Variants of a nanobody against a sugar-phosphate nucleotidyltransferase

The target is a sugar-phosphate nucleotidyltransferase from Brachyspira, and the chain shown may be one domain of it.

Target sequence: MENNKNKSIRKLKTSSSIVKNYEYFTPSEAVYPIAELLKKYNINNILEPCDTNNNSNITKVLKEYNFNVYTSYIKENNYILNMPIQTNVFVVTNPPYSIKDDFIEKSIYLIEKNIINGFAFLLPTMALHGVKRHKFFNKLNNLGFSIKTLIFDKRVEFTSFENIKSLNKPWFDVAWFVFIKEKEVSNEVSFVKLQKKEKDNFEHLLV

Starting nanobody sequence: QVQLVESGGGLVQPGRSLRLSCAASGYTGTIKYMAWYRQAPGKQRELVASIGLLGVTNYADSVKGRFTISRDNGKNTVYLQMNSLKPEDTAVYYCNVPGKGYWGQGTQVTVSS

Backbone model:
Amino acid sequence: MENNKNKSIRKLKTSSSIVKNYEYFTPSEAVYPIAELLKKYNINNILEPCDTNNNSNITKVLKEYNFNVYTSYIKENNYILNMPIQTNVFVVTNPPYSIKDDFIEKSIYLIEKNIINGFAFLLPTMALHGVKRHKFFNKLNNLGFSIKTLIFDKRVEFTSFENIKSLNKPWFDVAWFVFIKEKEVSNEVSFVKLQKKEKDNFEHLLV
Amino acid sequence: QVQLVESGGGLVQPGRSLRLSCAASGYTGTIKYMAWYRQAPGKQRELVASIGLLGVTNYADSVKGRFTISRDNGKNTVYLQMNSLKPEDTAVYYCNVPGKGYWGQGTQVTVSS
């Protein structure tokens, strides 16, 4: 009998399996900071390209904030490129980490073609490092896009797709990497609070 | 079933203040995003102010600097402090949870000398 906890921990610990995100759901409490940031920028149309049947917590929270959310599914080839050509959408997702650079590169291409107006990815914070990442960051700055990094005060805990308990102690921290058009480029780090899980409200259902 | 109840409307002279309240009941948990809309006679309903769970606010240009939205997360209550009221602020003000489609019945604000 396989323990789903052990399976999820093994996937987190190896470099190739750690970057597969379709087995890990983004917790709702991690989404509030990006939702509130995008409202401040008057962004209303969102694409979540890694969502199956509107089940993603990213989609759920963004709909609670009254965004227009379009979704697509990771199994569809080139799903980020399946957006309507003339759409004015901002991309928000927790992409597969094994191909995160492909997602960034495709997003830059879509920006250059005026198909999308920016993107935000939930990525391991260590993705700030690396020659290839810095080439992408410099390219985006040259296109007039600021890079905003939203850093949580606590480690984000993920829940696997197989409905096992939280991994309690993921081996990496994540941050929102936000690429947004501004009149003057200003790369910023912001510190945000990770909200409590919805479990704290369970007692209201018992009354 | 969620119910939104607005209060605090009334008739006031230009330059005066009012404070609107909206209490939500029947909602499980903390409401994430709450807003005030208004509708003047013969006009479309328009967003006045909104506030997120983390306290980030947004305002219509016509009310910036005069109105302040705030919330009490423990009570699922949102407030609108309206200062320096003008005749063009005359409208029915609605509390709204936009992502859920819940609306209050509205409270009338009339600014007239």
């Amino acid at each position: 009998m396989e323990n789903n906890k052990n399976k999820s921990i093994r996937k987190l610990k190896t470099s190739s399996s750690i970057v597969k995100n379709y087995e890990y759901f983004t917790p709702s409490e991690a989404v509030y900071p990006i939702a509130e940031l995008l409202k401040k920028y008057n962004i209303n149309n969102i694409l979540e390209p890694c969502d199956t049947n509107n089940n993603s917590n990213i989609t759920k929270v963004l709909k609670e904030y009254n965004f227009n959310v379009y979704t697509s599914y990771i199994k569809e080839n080139n799903y980020i490129l399946n957006m309507p050509i003339q759409t004015n959408v901002f991309v928000v997702t927790n992409p597969p980490y094994s191909i995160k650079d492909d997602f960034i590169e495709k997003s830059i291409y879509l920006i250059e073609k005026n198909i999308i107006n920016g993107f935000a990815f939930l990525l391991p914070t260590m993705a700030l490092h690396g020659v290839k990442r810095h080439k992408f960051f410099n390219k985006l700055n040259n296109l007039g896009f600021s890079i905003k990094t939203l850093i949580f005060d606590k480690r984000v805990e993920f829940t696997s797709f197989e409905n096992i308990k939280s991994l309690n102690k993921p081996w990496f921290d994540v941050a929102w990497f936000v690429f947004i058009k501004e009149k003057e480029v200003s790369n910023e780090v912001s510190f945000v609070k990770l909200q409590k899980k919805e479990k704290d409200n369970f007692e209201h259902l018992l009354v | 079933q969620v119910q939104l109840v607005e209060s605090g409307g009334g008739l006031v002279q230009p330059g005066r203040s009012l404070r609107l309240s909206c209490a939500a009941s029947g909602y499980t948990g903390t409401i994430k995003y709450m807003a005030w809309y208004r509708q003047a006679p013969g006009k479309q309903r328009e967003l006045v102010a909104s506030i997120g769970l983390l306290g980030v606010t947004n305002y219509a240009d016509s009310v910036k600097g005069r109105f302040t939205i705030s919330r009490d997360n423990g009570k699922n209550t949102v407030y609108l402090q309206m200062n320096s009221l003008k005749p063009e602020d005359t409208a029915v003000y609605y509390c709204n949870v936009p992502g859920k489609g819940y609306w209050g019945q509205g409270t009338q604000v009339t600014v007239s000398s």

Residues are numbered sequentially along each chain. Every structure here is computed, not measured, and each change in binding reflects how a structure prediction model scores that variant's interface.

1. What does K32Y do in CDR1 of the starting design, which is the first current lead? The binder's K32 lies against the target's Y32, E64 and Y65, and its positive charge forms a salt bridge with the target's E198. The substitution exchanges a long, charged side chain for an aromatic, uncharged one.
Result: The variant is predicted to weaken binding, so the starting design remains the current lead. The new tyrosine still rests on Y32, E64 and Y65, but the salt bridge with E198 is gone. The likely reason is that lost charge pairing, since the packing contacts are all kept.

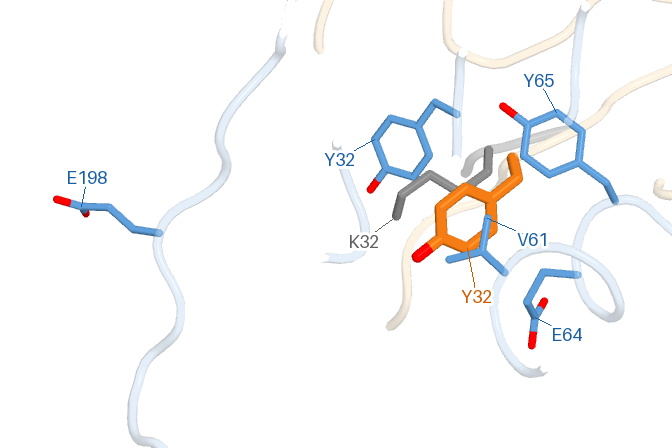
Close-up of K32Y, with the old side chain gray, the new one orange, and target residues Y32, V61, E64, Y65 and E198 blue. Dashes in these pictures mark polar contacts in a single prediction; the text counts only contacts that most of the models share.

2. How does the interface respond to L54Y in CDR2? In the current lead, L54 nestles against the target's Y32, P33, E36 and Q195, and its backbone hydrogen-bonds to E36. Tyrosine is larger than leucine and adds a polar hydroxyl.
Result: By the score this variant is inferior, and the lead does not change. Y54 keeps its contacts with P33, E36 and Q195 and the backbone bond to E36, and its side chain gains a hydrogen bond to the backbone of K193, but it no longer packs against Y32. Elsewhere, the binder's Y37 picks up a hydrogen bond to N66 and N58 one to N42. These extra polar contacts do not bring a better score, perhaps because the bulkier ring suits this spot less well than leucine does.

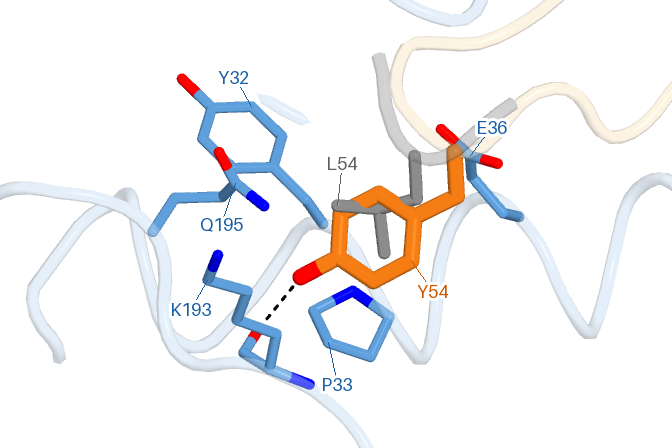
Close-up of L54Y, with the old side chain gray, the new one orange, and target residues Y32, P33, E36, K193 and Q195 blue.

3. What if the same CDR2 position receives an aromatic ring without the hydroxyl, as in L54F? The starting point is again L54, in contact with Y32, P33, E36 and Q195 and bonded to E36 through its backbone.
Result: Binding is predicted to weaken here too, and the current lead stands. F54 reproduces every contact that leucine made, and N58 adds a hydrogen bond to the backbone of K39. The contact pattern therefore does not explain the drop. Size is a reasonable suspect, as phenylalanine and tyrosine are both bulkier than leucine.

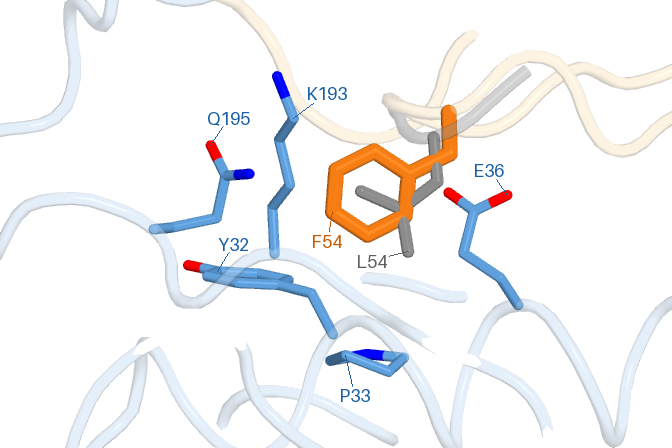
Close-up of L54F, with the old side chain gray, the new one orange, and target residues Y32, P33, E36, K193 and Q195 blue.

4. Does G29F change anything in CDR1? G29 sits at the margin of the interface, with only a marginal contact to the target's E198. The substitution places a large hydrophobic ring where there was no side chain at all.
Result: The score is essentially unchanged, and the variant is not carried forward. F29 also makes no more than a glancing contact with E198. A plausible reading is that the ring finds no hydrophobic partner here, so its added surface counts for little.

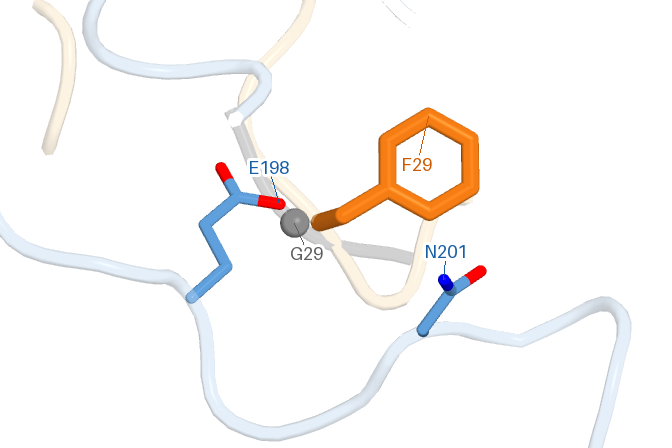
Close-up of G29F, with the new side chain orange and target residues E198 and N201 blue.

5. What follows from P98G in CDR3? In the current lead, P98 packs against the target's N66. Glycine removes that side chain and also the rigidity that proline gives a backbone.
Result: The variant is superior by the score and becomes the current lead. G98 has only a slight contact with E64, so position 98 itself touches the target less than before, and its own contacts do not account for the gain. A more flexible loop may settle better against the target, though that is an inference.

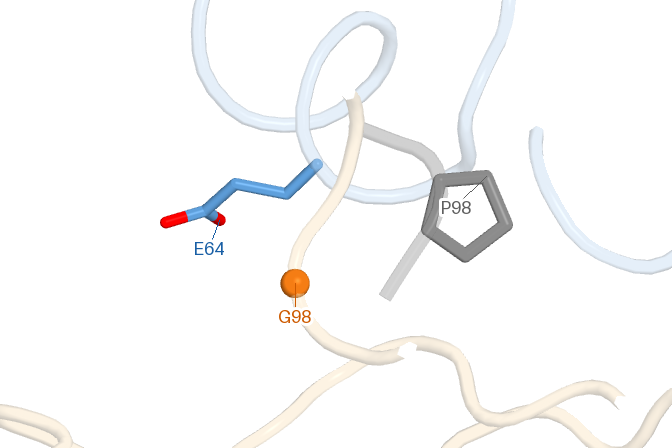
Close-up of P98G, with the old binder laid onto the new pose, the old side chain gray, the new residue orange, and target residue E64 blue.

6. With G98 in place, what does K32Y do in CDR1? K32 still packs on the target's Y32, E64 and Y65, and in this lead it forms salt bridges with both E64 and E198.
Result: The substitution is predicted to diminish binding by a large margin, and the lead is retained. Y32 of the binder holds the same three packing contacts but pairs with neither acid. The loss of a positive charge facing two negative ones is the simplest explanation, and it agrees with the earlier trial of this substitution.

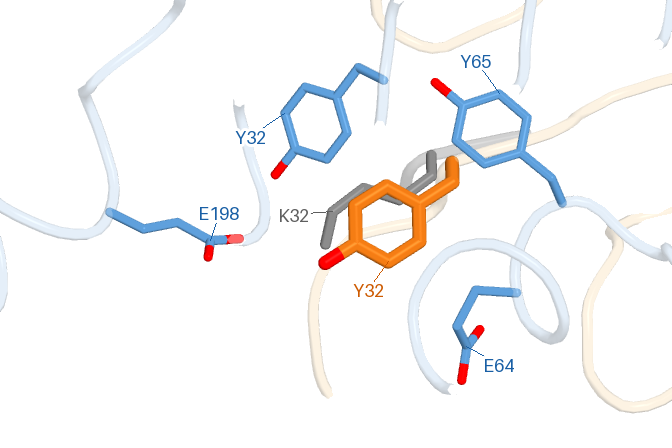
Close-up of K32Y in the lead carrying G98, with the old side chain gray, the new one orange, and target residues Y32, E64, Y65 and E198 blue.

7. What do G99A and G101Y do when made together in CDR3? In the current lead, G99 hydrogen-bonds to the target's N66 through its backbone, while G101 has no steady contact with the target. One substitution adds a small methyl group, the other a large aromatic side chain.
Result: The pair is predicted to strengthen binding, and this variant is the new current lead. A99 gives up the backbone bond to N66 and packs on E64, while Y101 reaches H204 and V207. In CDR1, Y27 now hydrogen-bonds to E64 and packs on N201, and the backbone of T28 bonds to N201. The added aromatic surface at 101 may contribute, but the two substitutions arrive together, so neither can be credited alone.

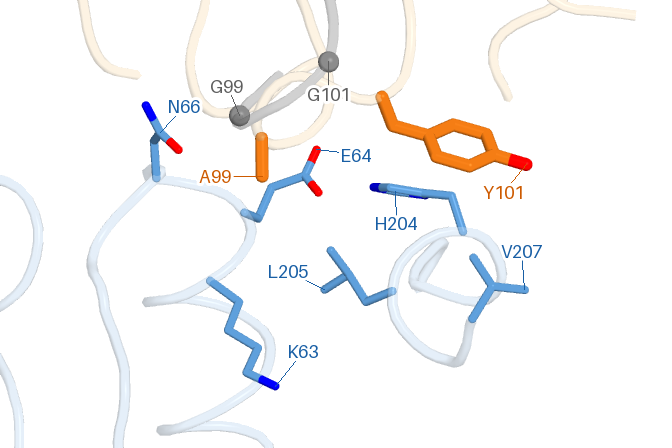
Close-up of G99A and G101Y, with the new side chains orange and target residues K63, E64, N66, H204, L205 and V207 blue.

8. How does G98S fare in CDR3? G98 lies near the target's E64 and H204 with only slight contact. Serine adds a small polar side chain and leaves the backbone less free than glycine does.
Result: This variant is inferior by the score, and G98 stays in the lead. S98 has only faint contact with E64 and N66, while CDR1 loses Y27's hydrogen bond to E64 and its packing on N201, along with T28's backbone bond to N201. Serine gains little of its own, and the loop may need the freedom of glycine here.

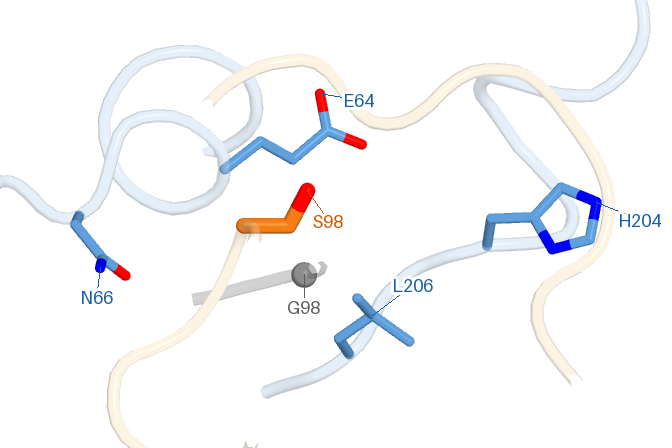
Close-up of G98S, with the new side chain orange and target residues E64, N66, H204 and L206 blue.

9. What does L53I change in CDR2? L53 packs on the target's Y32, and its backbone hydrogen-bonds to E36 and Y65. Isoleucine has the same size and greasiness, but it branches closer to the backbone.
Result: Binding is predicted to improve, and the variant becomes the current lead. I53 keeps all of leucine's contacts. The differences lie elsewhere: K32 gains a backbone bond to Y65, a salt bridge with D200 and packing on F202, while Y33 stops packing on N66 and N58 drops its hydrogen bond to the backbone of K39. The added charge pairing at K32 is a likely contributor, but why this swap should bring it about is not clear from the contacts.

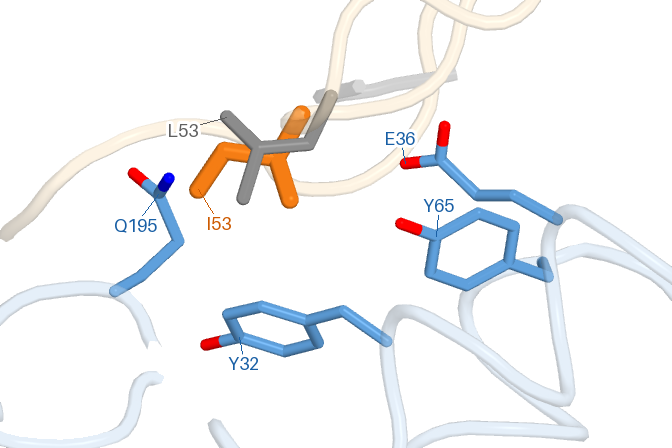
Close-up of L53I, with the old side chain gray, the new one orange, and target residues Y32, E36, Y65 and Q195 blue.

10. What happens at the end of CDR3 with Y102E? In the current lead, Y102 packs on the target's H204. Glutamate replaces its aromatic ring with a negative charge.
Result: The score falls sharply, and the lead is unchanged. E102 has no steady contact with the target. K32 gains a salt bridge with E198 and A99 a backbone bond to N66, but Y27 loses its contacts with E64 and N201, and K32 its backbone bond to Y65. The missing aromatic contact with H204 is the most direct explanation.

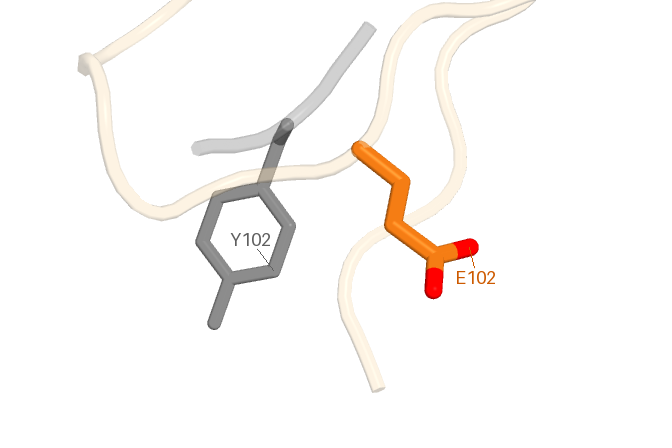
Close-up of Y102E, with the old binder laid onto the new pose, the old side chain gray and the new one orange.

11. Can position 54 in CDR2 carry a charge, as in L54E? L54 touches the target's Y32, P33, E36 and Q195, with a backbone hydrogen bond to E36.
Result: The variant is predicted to bind far more weakly, so L54 is kept. E54 retains P33, E36 and the backbone bond, but loses Y32 and Q195 and sets its negative charge close to that of E36. K32 exchanges its salt bridge with D200 for one with E198 and no longer packs on F202. I53 now packs on Q195, and N58 trades its packing on K39 for a hydrogen bond to that residue's backbone. Repulsion between like charges fits the result well.

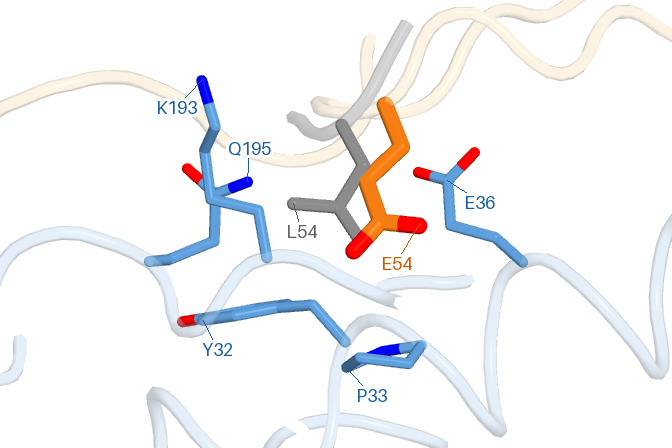
Close-up of L54E, with the old side chain gray, the new one orange, and target residues Y32, P33, E36, K193 and Q195 blue.

12. What is the effect of Y33V in CDR1 combined with A99T in CDR3? Y33 packs on the target's K39 and Y65, and A99 lightly touches K63, E64, N66 and L205. The first substitution removes an aromatic ring, and the second adds a polar hydroxyl.
Result: Together they are inferior by a wide margin, and neither is carried forward. V33 keeps Y65 but not K39, T99 has only slight contact with N66, and the whole binding pose shifts. K32 gains a salt bridge with E64, while Y27's contacts with E64 and N201 disappear, as does K32's backbone bond to Y65. The smaller side chain at 33 may leave a gap, but this variant cannot separate the two effects.

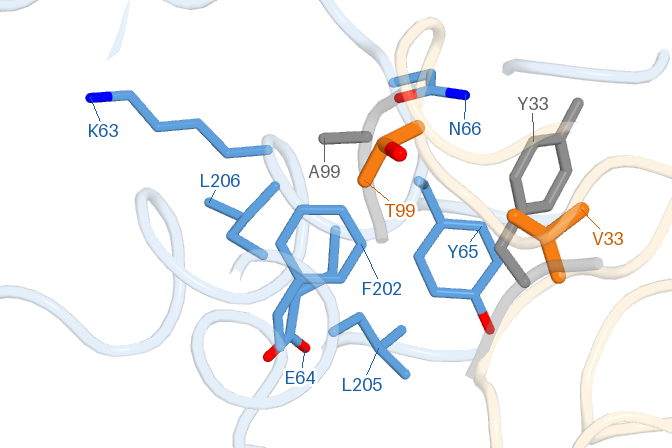
Close-up of Y33V and A99T, with the old side chains gray, the new ones orange, and target residues K63, E64, Y65, N66, F202, L205 and L206 blue.

13. And if Y33 in CDR1 is changed alone, by Y33R? The tyrosine packs on K39 and Y65 of the target. Arginine is long and positively charged.
Result: Predicted binding drops steeply, and Y33 remains in the lead. The model places the binder differently, with R33 in a salt bridge with the target's E105, away from the original contacts. A positive charge is a poor match for the neighboring K39, which may help explain why the original pose is not kept.

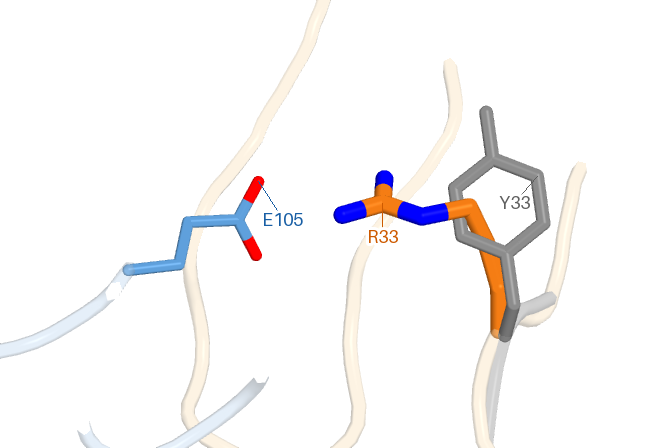
Close-up of Y33R, with the old binder laid onto the new pose, the old side chain gray, the new one orange, and target residue E105 blue.

14. What does the polar but uncharged Y102N do in CDR3? The tyrosine it replaces packs on the target's H204.
Result: This variant also scores far below the current lead, which stands. N102 makes no steady contact with the target. N58 gains hydrogen bonds to N42 and to the backbone of K39, yet Y27's contacts with E64 and N201 and K32's backbone bond to Y65 are lost. As asparagine carries no charge, the loss of the aromatic ring looks like the common thread with Y102E.

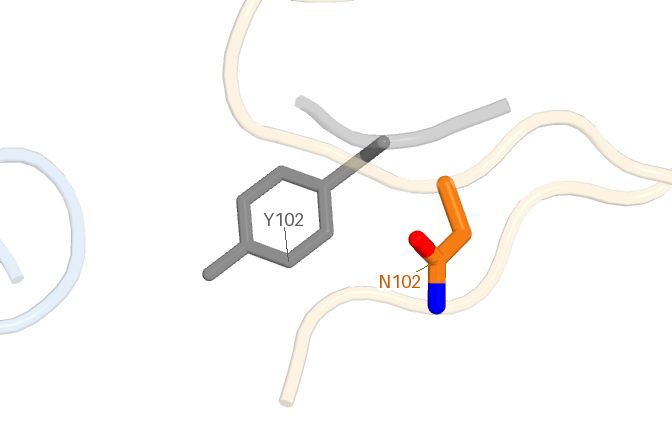
Close-up of Y102N, with the old binder laid onto the new pose, the old side chain gray and the new one orange.

15. What does Y27H do at the start of CDR1? Y27 hydrogen-bonds to the target's E64 and packs on N201. Histidine is also aromatic and polar, but smaller.
Result: The substitution is predicted to weaken binding greatly, and the lead keeps Y27. H27 has only a faint contact with N201 and none with E64. Y33 gains packing on N66, but K32 loses its backbone bond to Y65 and its packing on F202, and I53 its backbone bond to Y65. The shorter side chain probably cannot replace both of tyrosine's contacts.

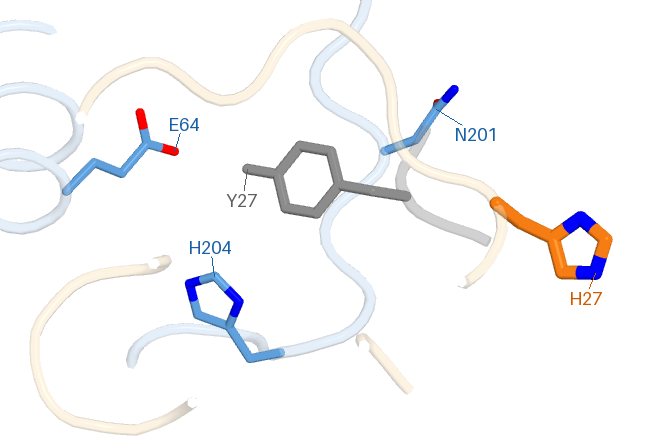
Close-up of Y27H, with the old side chain gray, the new one orange, and target residues E64, N201 and H204 blue.

The best design overall is the lead that emerged from L53I. It carries L53I, P98G, G99A and G101Y, and its predicted binding is far stronger than that of the starting design.

Final nanobody sequence: QVQLVESGGGLVQPGRSLRLSCAASGYTGTIKYMAWYRQAPGKQRELVASIGILGVTNYADSVKGRFTISRDNGKNTVYLQMNSLKPEDTAVYYCNVGAKYYWGQGTQVTVSS

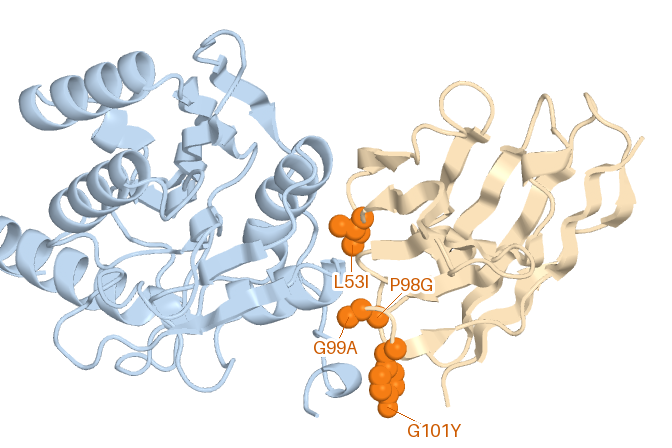
The whole final complex, with the target pale blue, the binder pale orange, and the side chains that differ from the starting design shown as orange spheres.

What does this target want from a binder? The predictions favor a positive charge at position 32, where lysine faces the target's acidic E64, E198 and D200; tyrosine there scores worse in both trials. They favor tyrosine at 27, 33 and 102. Histidine fails to replace it at 27, arginine at 33, and glutamate or asparagine at 102. Valine at 33 also does badly, though only alongside A99T.

In CDR2, a medium-sized greasy side chain suits the surface around Y32, P33 and E36. Leucine is preferred at 54 over larger aromatics and over glutamate, and isoleucine at 53 over leucine. In CDR3, glycine at 98 outscores both proline and serine, perhaps because the loop needs freedom. Alanine at 99 with tyrosine at 101 is favorable as a pair, but their separate shares are unknown. Position 29 seems to matter little, at least for phenylalanine.

The predictions advise against a negative charge beside E36, a positive one beside K39, and the loss of the aromatic ring that meets H204. They also show that an extra hydrogen bond does not guarantee a better score: several variants gain one and still fall behind.